The target is a TPM domain-containing protein from Bdellovibrionota.

Target sequence: MRSPKVEGASEEHEPTPILRALRFVAKKSTGEVRVHVSRDRFEKDPMGTALRLFEEFGMTRTTDRNAVLVYLNRATRRFAVIADEGVHRAVGQKYWDGLAANFSEDLRGTHFENAIALLVFSVGTTLAKKFPRD

Starting nanobody, numbered sequentially along the chain: QVQLVESGGALVQPGGSLRLSCAASGFTISFYVSRWYRQAPGKEREWVAGMSIGETYKSYEDSVKGRFTISRDDARNTVYLQMNSLKPEDTAVYYCNVFGTDSYWGQGTQVTVSS

Structure prediction before any mutation:
């Protein structure tokens, strides 16, 4: 939608969908979410890669053990979601299965940035409920 | 009894408008991220729109941007899809999904755009 009288920032200054989702989590929860998007076509173990990144990024250092890493390899179209033990204790495997199923559907239906944003909003809603920032 | 029920699908002419409803019962929709999908005969289901809780974030498939609006009324426990400037290629069964602690799907509602 164009407004001829609005002095707006360029689209380069608007937050990306993923950044908007990450800001939502940061505002509402003490949990952390990090998104890592790879283009490494030689990577063949997305779960192993995501686990190594989780450790490399120091993501086990939150007070409540409530960090989540979303990993997507755009070259192979594979993904992994790694959550620390605090999140696992707060939710069950059925939650992760549902999250992954929705993400797979989203990836088929829209641009990956939108799919990741909805995934982060979903995880963020759960983190806001289980680990509120108040 | 947990239910998610779409309604509002109809036959309309090109350029027309429809509002689809997705009403939840047996659970509170306010804590759920919502999505609309559609599936035309012989085609794969496609993502149409998604929305965070509280309407803080909405996203649309490119071909519906500017024509469709996803919204919610948490007091009525309902998600909506307002569809304007409808085109024949919008003909499909439209499905609502909500995800929170669980994932729920509606049964679908048929939208037909035909001159």

All structures and changes in binding described here were computed, and none was checked by experiment.

## Position 31

The mutation F31->I in CDR1 increased predicted affinity. The phenylalanine had only grazed target T125, and isoleucine made no lasting contact, so the benefit was probably indirect. The binder shifted: its R35 gained hydrogen bonds to target N102, and its V33 moved from target F121 and S122 to N102. This candidate became the reference.

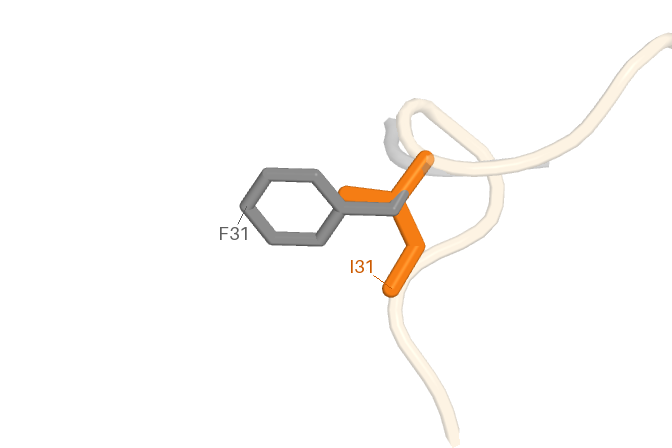
F31->I, with the old side chain gray and the new one orange; no target residue, otherwise shown in blue, is near enough to appear. Each close-up shows one of several predicted models, with close polar atoms joined by dashes; the discussion ignores those that don't recur across predictions.

## Positions 33, 57 and 59

Combining V33->L, Y57->E and S59->A sent computed binding sharply down, and no reliable complex was predicted. In the reference, binder Y57 had covered target P17, A117, L118 and F121. A charged glutamate would plausibly suit that nonpolar patch poorly, although its effect could not be separated from the other two.

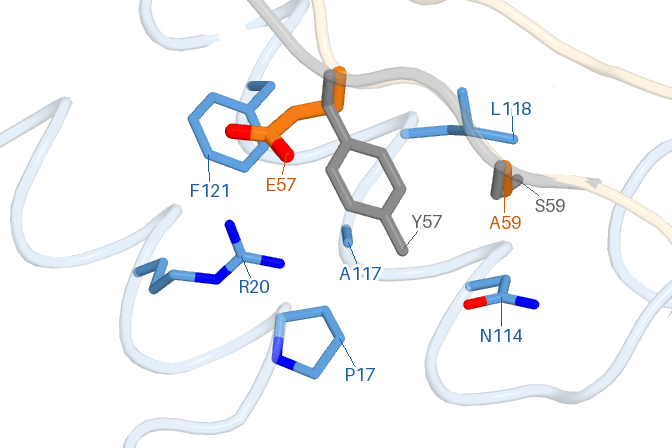
Y57->E and S59->A overlaid on the reference pose, near target P17, N114, L118 and F121.

## Position 35

With R35->H alone, the candidate ranked far worse and had no dependable pose. The arginine had formed a salt bridge with target D106 and hydrogen bonds with N102. Histidine, shorter and mostly uncharged, presumably could not supply the same reach or charge.

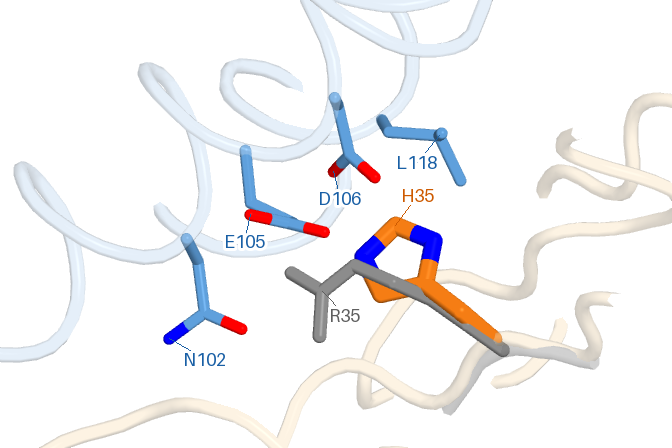
R35->H overlaid on the reference pose, near target N102, E105, D106 and L118.

## Position 53

I53->P in CDR2 came out ahead in the prediction and was kept. Isoleucine had lain against target S122 and T125, forming backbone hydrogen bonds. After a shift in pose, proline met target F24 and F121, while binder V33 reached target L118. Fitting a rigid ring against aromatic side chains may have outweighed the lost hydrogen bonds.

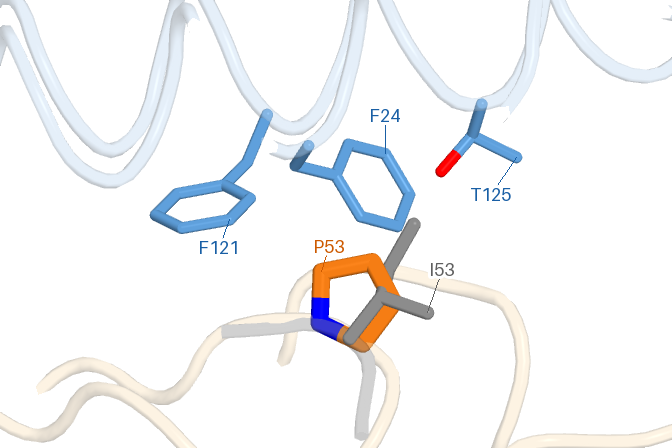
I53->P beside target F24, F121 and T125, with the earlier binder overlaid on the new pose.

## Positions 32, 101 and 103

The candidate carrying Y32->G, T101->L and S103->D was more likely to bind, by the model, and became the reference. Glycine gave up the tyrosine's contact with target T125. In CDR3, leucine settled against target Y95, which threonine had hardly reached, and aspartate retained serine's hydrogen bond to target N102. The added nonpolar contact was a plausible contributor, but no mutation was tested separately.

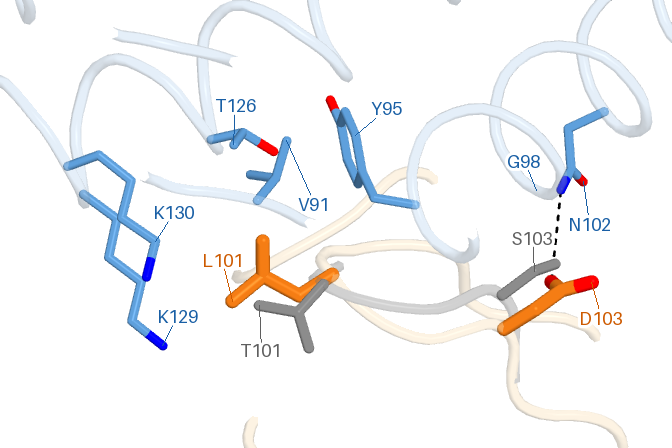
T101->L and S103->D, with target residues including Y95, G98 and N102.

## Positions 52, 53 and 100

Predicted affinity fell steeply with S52->G, P53->D and G100->P. Glycine kept little of serine's contact with target F121, and aspartate touched F24 in place of the F121 and T125 contacts that proline had made. The new P100 did rest against target Y95, but this apparently could not offset the loosened hold of CDR2 on F121.

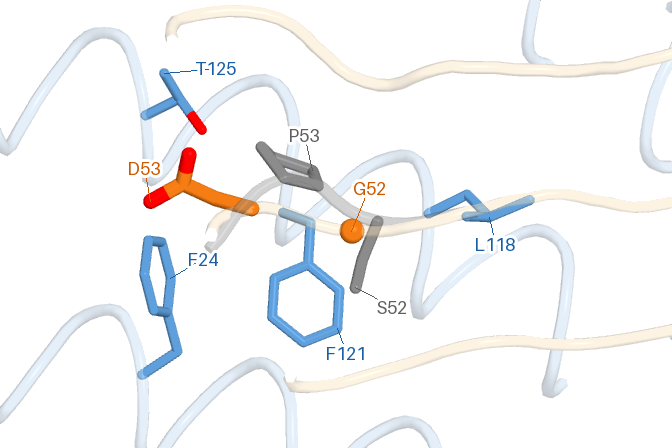
S52->G and P53->D near target F24, L118, F121 and T125.

## Position 52

S52->V ranked worse than the reference. Valine still touched target F121, but binder P53 lost that residue, V33 lost target L118 and Y57 no longer lay against target N114. The branched side chain may have been too bulky to leave its neighbours seated.

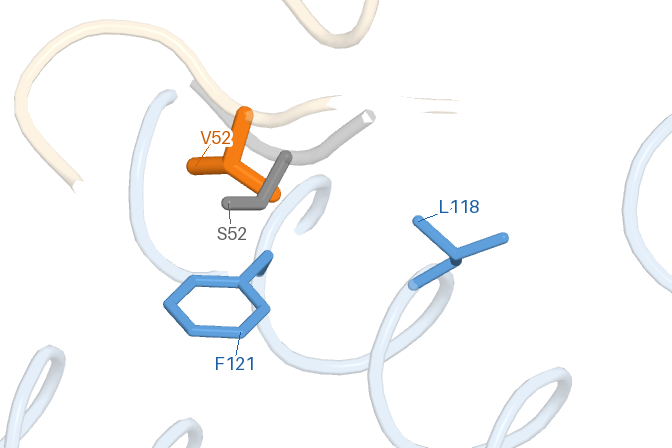
S52->V beside target L118 and F121.

## Positions 51, 97 and 101

Together, M51->L, N97->D and L101->Q made binding much less likely, by the model, and left the pose uncertain. Binder M51 and N97 had been only marginally in contact with target L118 and N102, whereas L101 had rested on target Y95. Making that leucine polar may have been costly, though either accompanying mutation could also have been responsible.

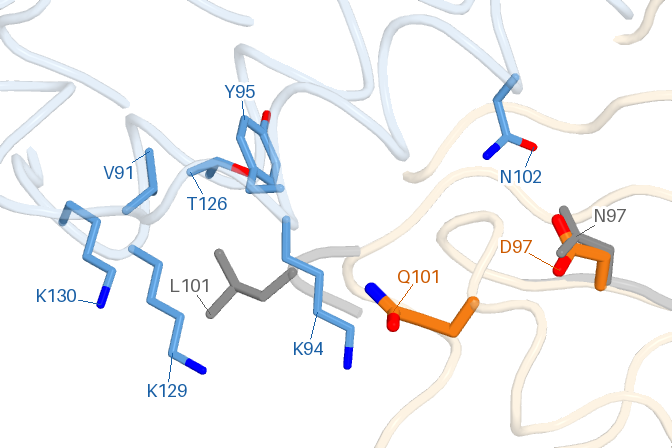
L101->Q and N97->D overlaid on the reference pose, near target K94, Y95 and N102.

## Positions 99, 100 and 103

The CDR3 mutations F99->Y, G100->M and D103->Y came out far behind in the prediction, without a credible pose. Binder F99 had nestled against target Y95, G98, L99 and N102, and D103 had hydrogen-bonded to N102. All three replacements were larger, which suggested crowding along this helix without identifying its source.

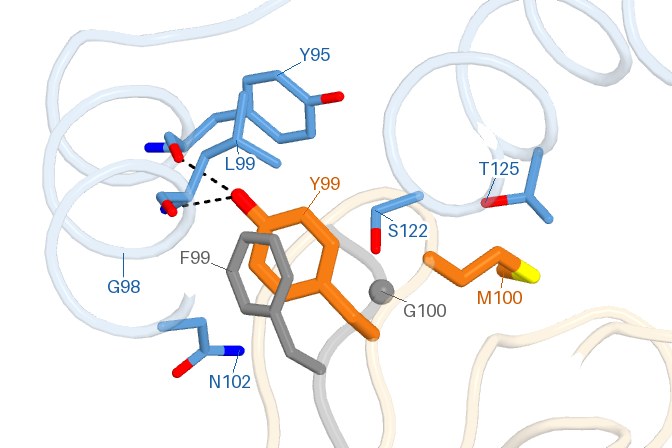
F99->Y and G100->M, with target residues including Y95, G98, L99 and N102.

## Positions 53, 102 and 103

Computed binding dropped substantially with P53->I, D102->N and D103->E. The pose shifted, and isoleucine recovered its earlier contacts with target S122 and T125 at the expense of F121. Binder position 102 remained at the fringe of target K94. Glutamate lost the hydrogen bond to target N102 and approached the like-charged target E105. Both this repulsion and the reversal of a previously favourable mutation probably contributed.

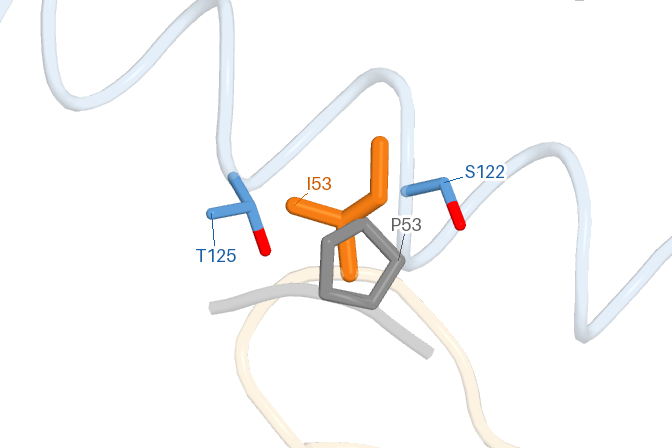
P53->I beside target S122 and T125, with the reference binder overlaid on the new pose.

## Positions 33, 52 and 103

A candidate with V33->R, S52->R and D103->T ranked far below the reference and could not be placed reliably. Binder V33 had touched target L118 and S122, S52 had touched F121, and D103 had bonded to N102. Two long, charged arginines were probably hard to accommodate against a largely nonpolar helix face.

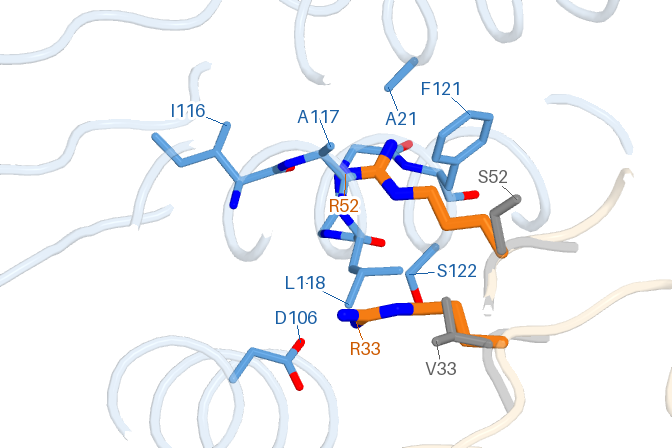
V33->R and S52->R overlaid on the reference pose, near target L118, F121 and S122.

## Positions 35, 57 and 99

R35->I, Y57->Q and F99->L greatly decreased predicted affinity, and no trustworthy pose emerged. These mutations removed the charge paired with target D106, the ring spanning target P17 to F121 and the ring beside target Y95 and L99. Given the earlier histidine result, losing the arginine might alone have sufficed.

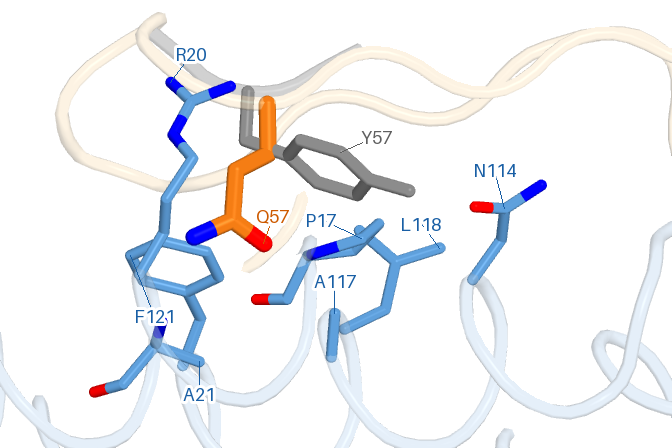
Y57->Q overlaid on the reference pose, near target P17, R20, N114, L118 and F121.

## Position 59

S59->I left computed binding essentially unchanged, and the reference was retained. Serine had hydrogen-bonded to target T110 and N114; isoleucine instead leaned against both and reached L118. Nonpolar contact seemed to compensate for the lost bonds, although contacts also changed elsewhere.

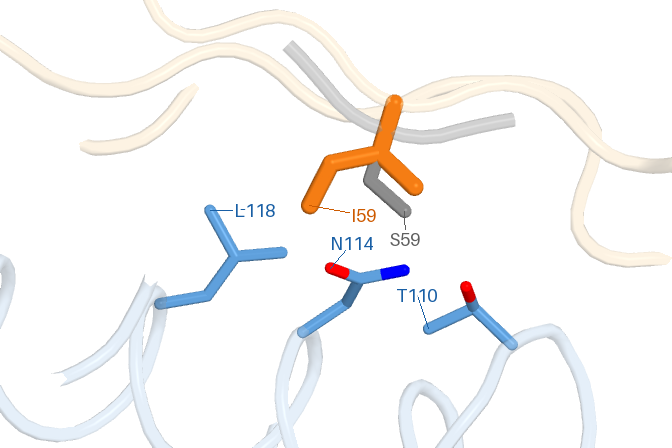
S59->I beside target T110, N114 and L118.

## Position 52 again

With S52->D, the candidate fell behind in the prediction. Aspartate stayed against target F121, but binder P53 and E55 both lost contact with that ring. Since nonpolar valine had also ranked worse, size offered a shared explanation, with charge perhaps an additional burden here.

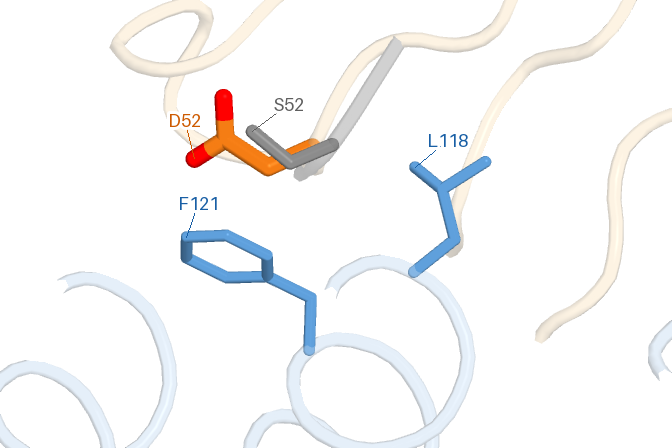
S52->D beside target L118 and F121.

## Positions 33, 54 and 57

V33->T, G54->P and Y57->F raised predicted affinity and were adopted. Threonine touched target L118 and S122 more lightly than valine had, and proline lost glycine's faint contact with target F24. Phenylalanine preserved contact with target P17, N114, A117, L118 and F121, but gave up R20 and the hydrogen bond to N114. The contacts did not explain the gain; proline may have stiffened CDR2, but its effect was not isolated.

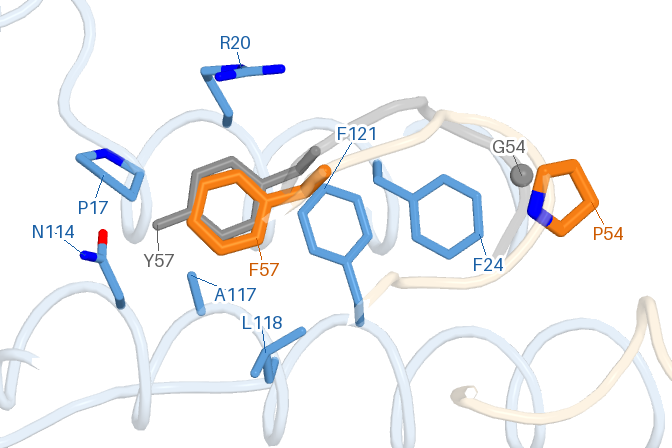
Y57->F and G54->P, with target residues including P17, F24, N114, L118 and F121.

## The resulting design

That candidate was the best overall and ranked far better than the starting nanobody, with a confidently predicted interface. It carried F31->I, Y32->G, V33->T, I53->P, G54->P, Y57->F, T101->L and S103->D.

Final sequence: QVQLVESGGALVQPGGSLRLSCAASGFTISIGTSRWYRQAPGKEREWVAGMSPPETFKSYEDSVKGRFTISRDDARNTVYLQMNSLKPEDTAVYYCNVFGLDDYWGQGTQVTVSS

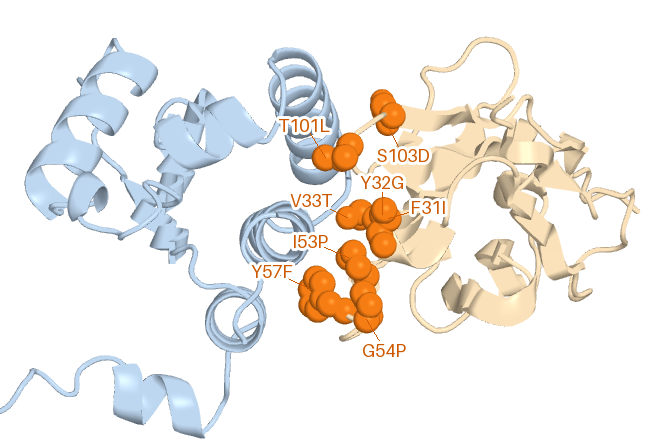
The final complex, with the target pale blue, the binder pale orange and the mutated side chains as orange spheres.

The predictions favoured a long, positive side chain at binder position 35, engaging target D106 and N102. Around it, binder D103 hydrogen-bonded to target N102, and binder R45 and D102 formed salt bridges with target E105 and K94, respectively. Framework Y37 and W47, never varied, covered the region from target E105 to T110.

Nonpolar contacts were favoured on either side. Near target F121, the preferred arrangement was a small serine at binder position 52, proline at 53 and an aromatic ring at 57, whose hydroxyl appeared dispensable. Near target Y95, it was binder F99 and L101, though the evidence for these two and for position 57 came from combined mutations. Position 59 accepted either serine or isoleucine.

The clearest changes to avoid, by the model, were replacing binder R35 and enlarging S52. Less certainly, the predictions also disfavoured charged or polar replacements facing the nonpolar patches, added bulk at positions 99 and 100, and a longer acidic side chain at 103 reaching toward target E105.